# Substitutions in a minibinder against a bacterial cupin domain

A loop methionine, with a proline and a valine on either side, gives the binding site on this bacterial cupin 2 conserved barrel domain-containing protein a nonpolar patch among polar loops. An 86-residue minibinder meets the site mainly through its second and third helices. All structures and effects described here are predicted, and none is measured.

Target: MSAHDIPPVTDEERSRWPAHGVVKLEKPFIDARGMIQPLVDEMMRSAVMIKSKAGSIRANHYHKTDWHYCYVIAGQVEYFHRPTGSNDEPAVIVVNEGEMVFTPPMVDHGMRFPVDTVFLTLGRNPRDQATYESDVVRVEFVPTEGWTSWSPGEAQSRGDDEKGGDD

Starting binder: SEEETEAAIAKFEARLEQSTDPSARSFLKSMIVYLEENPGQSPLPTLGYVDWLADEFRAQKKSRGEDNLDELDALIAEAKAEIAAR

Each mutant is compared with the parent, the best design up to that point. Substitutions are always in the binder.

## Ser26Ile/Gln41Ser

Ser26, in helix 2, hydrogen-bonds to target Asp88, and loop residue Gln41 rests against target Pro8. These substitutions reduce predicted binding, and the mutant cannot be placed reliably. Isoleucine cannot supply the hydrogen bond and serine has less reach, so either could be responsible.

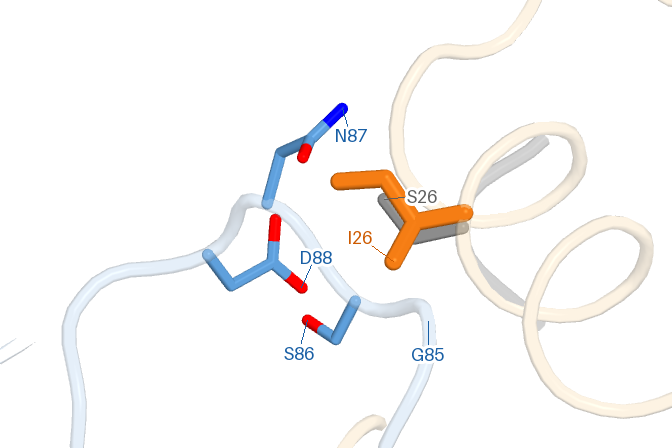
Ser26Ile overlaid near target Gly85 to Asp88, with the old side chain gray, the new one orange and target residues blue. These views use one predicted model apiece and draw its polar contacts as dashes; a bond that most other predictions lack is treated as absent in the text.

## Lys29Arg/Glu56Leu

Lys29 in helix 2 grazes target Gly85 and Asn87, while Glu56 in helix 3 grazes target Pro83. The computed effect is roughly neutral, and the parent stays. Arg29 packs more closely on the same residues, but Leu56 only brushes Pro83 and Val107, probably burying little surface.

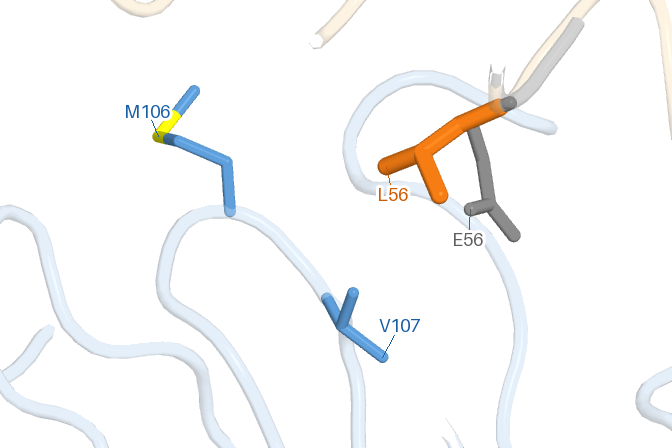
Glu56Leu near target Met106 and Val107.

## Glu37Trp/Tyr49Leu

Glu37 in helix 2 hydrogen-bonds to target Tyr62 and lies against Lys64 and Met106, which Tyr49 in helix 3 also skims. The mutant is expected to bind less tightly, and its placement is uncertain. A bulky indole may fit poorly beside Tyr62 and Lys64, although Leu49 could contribute.

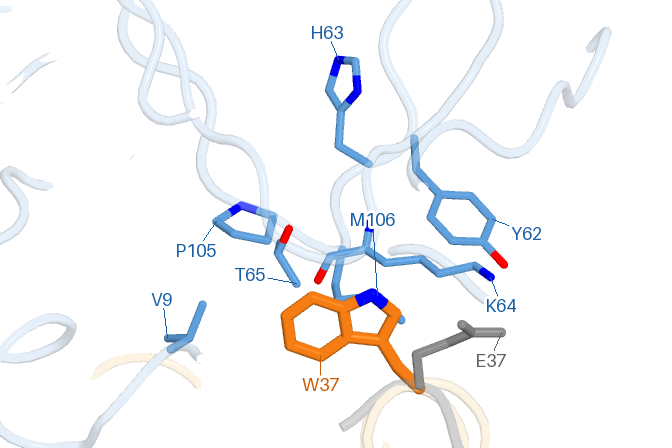
Glu37Trp overlaid near target Tyr62, Lys64 and Met106.

## Tyr34Phe/Leu53Glu

Tyr34 in helix 2 packs against target Met106, and Leu53 in helix 3 lightly contacts target Pro83. The pair weakens modelled binding and leaves no dependable complex. Phenylalanine keeps the ring, so charge beside the nonpolar proline is a plausible cause, but the lost hydroxyl may also matter.

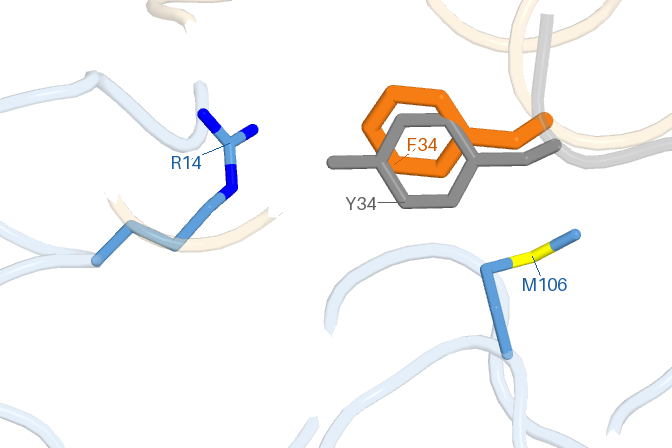
Tyr34Phe overlaid near target Arg14 and Met106.

## Lys29Arg/Ser30Gln

Lys29 skims target Gly85 and Asn87, and Ser30 hydrogen-bonds to the backbone of target Thr84. The predicted effect is detrimental, with no trustworthy binding mode. Since Arg29 is tolerated alongside Leu56, suspicion falls on Gln30, which may be too long for this close backbone approach.

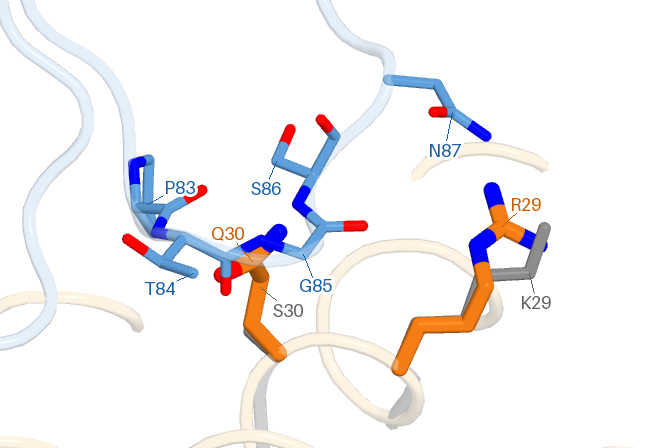
Lys29Arg/Ser30Gln overlaid near target Pro83 to Asn87.

## Lys29Ser/Glu37Lys

Lys29 borders target Gly85 and Asn87, while Glu37 engages target Tyr62, Lys64 and Met106. This mutant is expected to bind about as tightly and is not retained. Ser29 rests on Gly85, Lys37 keeps only the Lys64 packing, and binder Tyr49 gains contact with target Arg14. The Tyr62 hydrogen bond thus appears dispensable or compensated here.

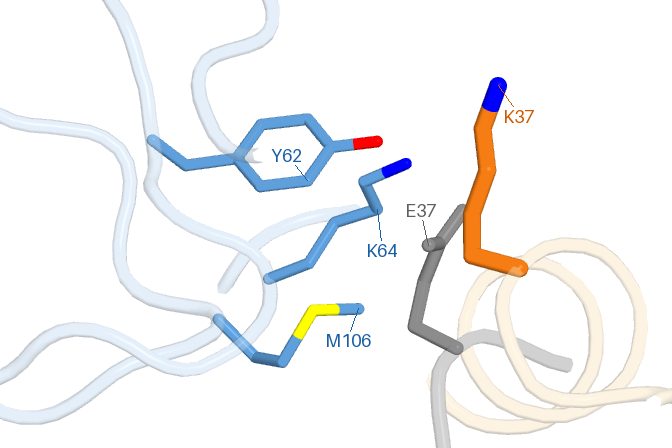
Glu37Lys near target Tyr62, Lys64 and Met106.

## Tyr34Gln/Glu56Ser

Tyr34 covers target Met106, whereas Glu56 only grazes target Pro83. The substitutions lower predicted binding, and no clear arrangement emerges. Losing an aromatic ring against methionine is the likelier explanation, though it is not isolated.

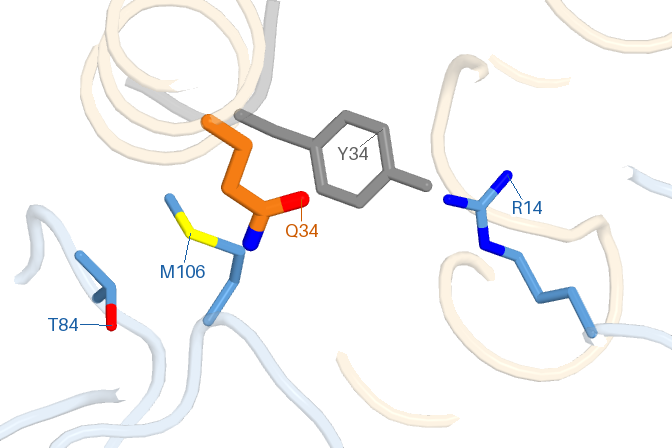
Tyr34Gln near target Arg14, Thr84 and Met106.

## Val33Phe/Ser42Met

Val33 in helix 2 sits on target Thr84 and Gly85, and loop residue Ser42 has no persistent partner. The modelled effect is about neutral, so the parent stands. Phe33 additionally reaches target Tyr62 and Met106, while Met42 remains unengaged. Binder Ser30 and Thr46 gain hydrogen bonds to the target's Ser86 backbone and Arg14, respectively. Why these additions bring no gain is unclear.

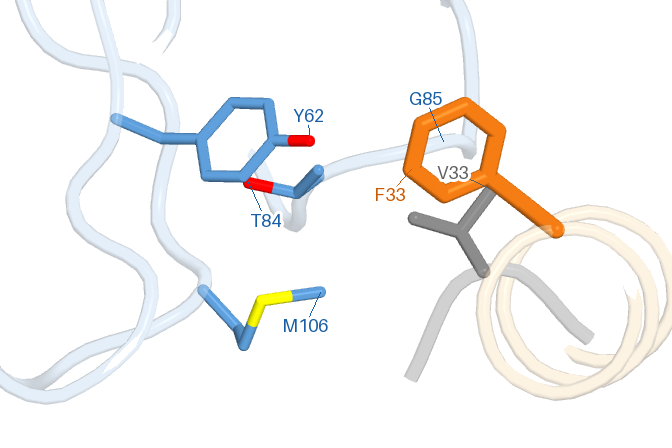
Val33Phe near target Tyr62, Thr84, Gly85 and Met106.

## Lys29Gln/Trp52Tyr

Lys29 brushes target Gly85 and Asn87, and Trp52 in helix 3 leans on target Val107. The binder is now expected to bind far more tightly, and this mutant becomes the parent. Gln29 stays peripheral, but Tyr52 contacts target His20 and Pro83 as well as Val107. The smaller ring probably seats better, although a share for Gln29 cannot be excluded.

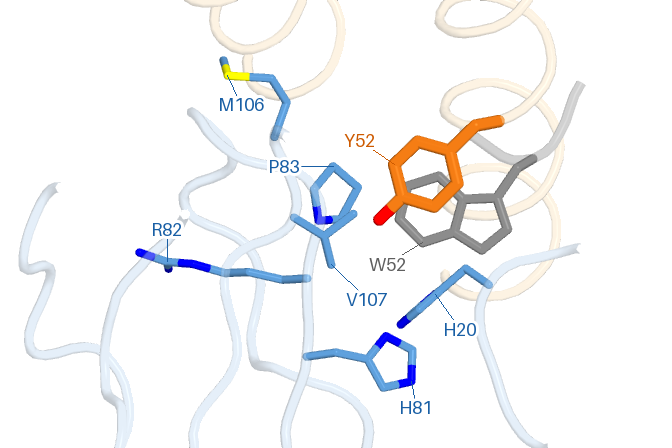
Trp52Tyr near target His20, Pro83 and Val107.

## Ser26Asn/Leu44Ser

In this parent, Ser26 only skims target Ser86, Asn87 and Asp88, and Leu44 in helix 3 has no lasting contact. The pair boosts predicted binding and is carried forward. Asn26 packs against Ser86 and hydrogen-bonds to Asp88 and the Asn87 backbone, plausibly helped by its longer reach. Ser44 hydrogen-bonds to target Asp11, and binder Pro45 gains contact with target Thr10, so both ends of the interface may contribute.

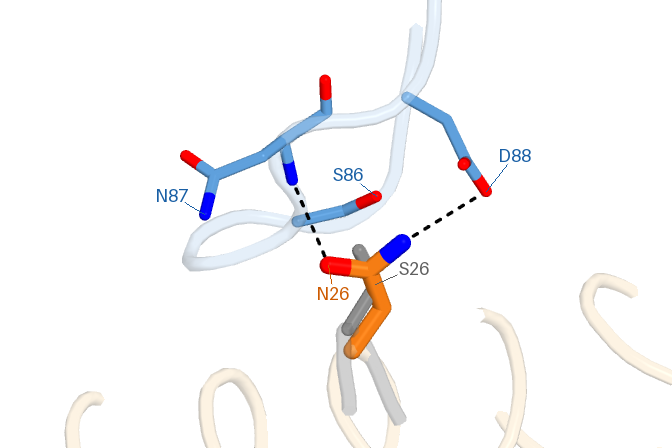
Ser26Asn near target Ser86, Asn87 and Asp88.

## Glu37Leu/Tyr52Leu

Glu37 now forms a salt bridge with target Lys64 alongside its Tyr62 and Met106 contacts, and Tyr52 spans target His20, Pro83 and Val107. The computed effect is strongly detrimental, leaving the complex ill-defined. The leucines remove both polar pairing and a broad ring, and either loss could account for this.

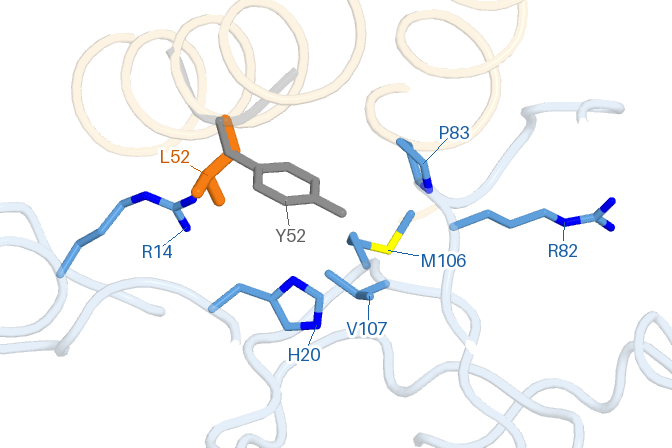
Tyr52Leu overlaid near target His20, Pro83 and Val107.

## Asn26His/Ser30Leu

Asn26 hydrogen-bonds to target Asn87 and Asp88, and Ser30 to the target Thr84 backbone. The mutant is expected to bind far less tightly and has no reliable placement. As with Gln30, a larger side chain may crowd the target loop, while His26 may not reproduce the amide's bonds.

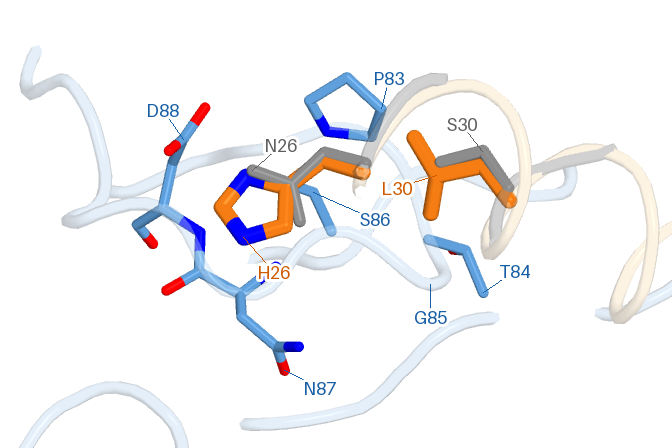
Asn26His/Ser30Leu overlaid near target Pro83 to Asp88.

## Glu37Trp/Gly48Asp

Glu37 pairs with target Tyr62 and Lys64, and Gly48 in helix 3 lies just within reach of target Arg14. These substitutions sharply reduce modelled binding, with no convincing complex. Trp37 again accompanies a loss, which suggests a poor fit. Asp48 might attract Arg14 but could also lack room.

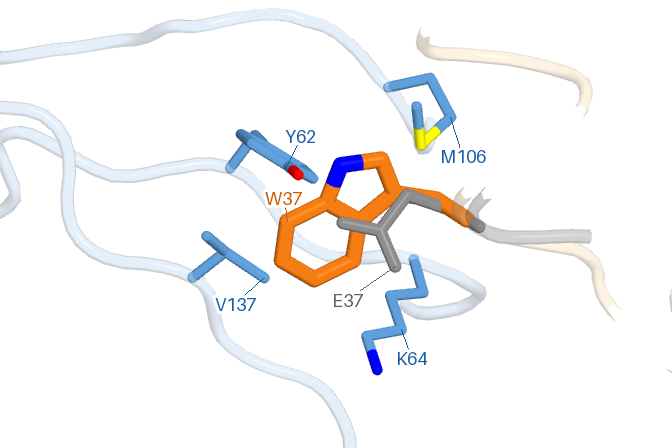
Glu37Trp overlaid near target Tyr62, Lys64, Met106 and Val137.

## Asn38Val/Pro45Val

Loop residue Asn38 grazes target Lys64, Thr65 and Met106, and Pro45 in helix 3 rests on target Val9, Thr10 and Asp11. The predicted effect is favorable, making this mutant the parent. Val38 packs against Lys64, and Val45 against Val9, Asp11 and Arg14. Binder Ser42 takes over the Asp11 hydrogen bond from Ser44. The valines probably suit the nonpolar stems of these charged side chains.

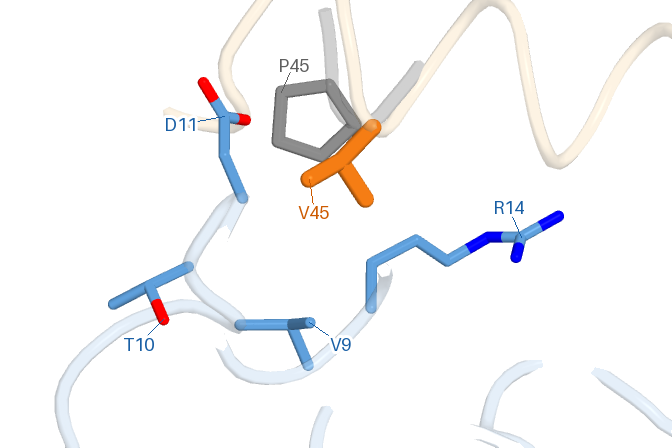
Pro45Val near target Val9, Thr10, Asp11 and Arg14.

## Ser44Tyr/Tyr49Thr

Ser44 now only brushes target Asp11, while Tyr49 packs against target Met106 and hydrogen-bonds to its backbone. The binder is expected to bind far less tightly, and it shifts on the target. Tyr44 reaches target Val9, but Thr49 loses steady contact, and the binder's Ser42 bond to Asp11 and Val45 packing on Val9 disappear. New contacts from helix 2 to the target's Gly85 to Asn87 do not compensate. Threonine is probably too short, though Tyr44 may also drive the shift.

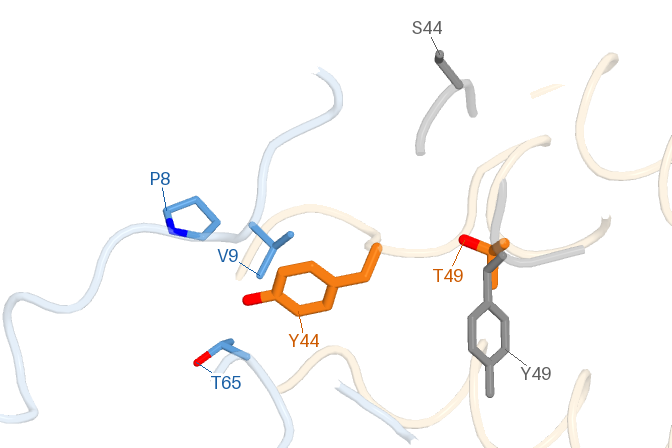
Ser44Tyr/Tyr49Thr, with the parent overlaid on the new pose, near target Pro8, Val9 and Thr65.

## Asn26Lys/Tyr49Trp

Asn26 engages target Ser86 to Asp88, and Tyr49 holds target Met106 by ring and hydroxyl. The pair reduces predicted binding and is dropped. Lys26 forms a salt bridge with Asp88 and Trp49 still covers Met106, but both lose their hydrogen bonds to the target backbone, as does binder Gln29. These losses may outweigh the salt bridge and the bonds gained by binder Ser30 and Ser44.

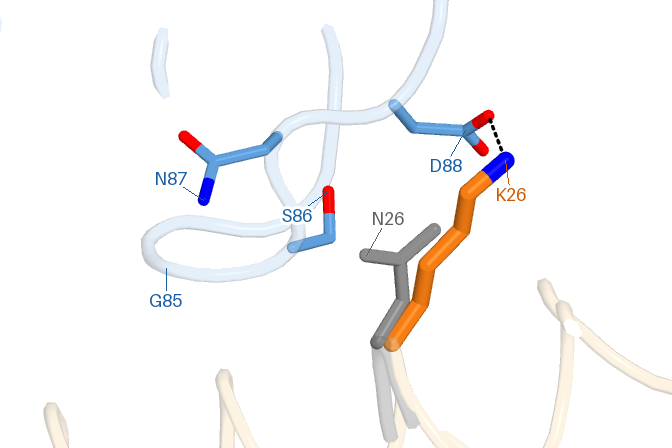
Asn26Lys near target Gly85 to Asp88.

## The resulting design

The best design carries Ser26Asn/Lys29Gln/Asn38Val/Leu44Ser/Pro45Val/Trp52Tyr. Its interface is modelled with confidence, and its predicted binding far exceeds that of the starting binder.

Final binder: SEEETEAAIAKFEARLEQSTDPSARNFLQSMIVYLEEVPGQSPSVTLGYVDYLADEFRAQKKSRGEDNLDELDALIAEAKAEIAAR

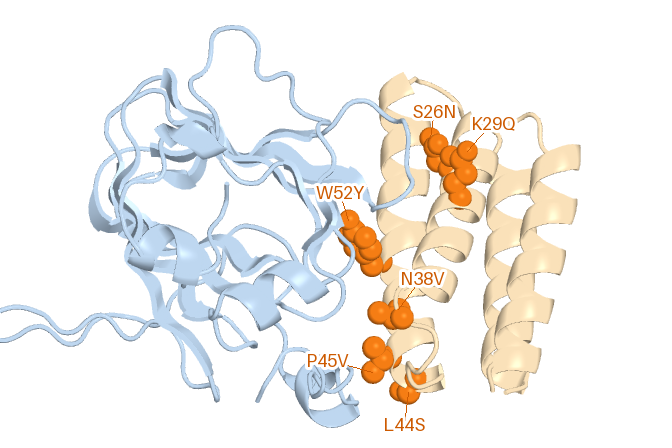
The final complex, with the target pale blue, the binder pale orange and substituted side chains as orange spheres.

## What the predictions favor

Because substitutions come in pairs, preferences at single positions are inferences. On the nonpolar patch, the predictions favor binder tyrosines: Tyr52 over target Pro83 and Val107, and Tyr34 and Tyr49 on target Met106, with Tyr49 also bonding to its backbone. Binder Leu53 and Phe57 add cover for Pro83.

The target loop from Thr84 to Asp88 suits neutral hydrogen-bonding side chains, namely binder Asn26, Gln29 and a small Ser30, with Arg64 supplying a salt bridge to Asp88. Binder Glu37 complements target Tyr62 and Lys64, although lysine is tolerated in the starting background. Valines at binder positions 38 and 45 provide compact packing, and Ser42 bonds to target Asp11.

The predictions argue against larger residues at binder position 30, tryptophan or leucine at 37, replacing the three tyrosines, and probably charge at 53. Extra contacts alone, as with Phe33, do not ensure better predicted binding.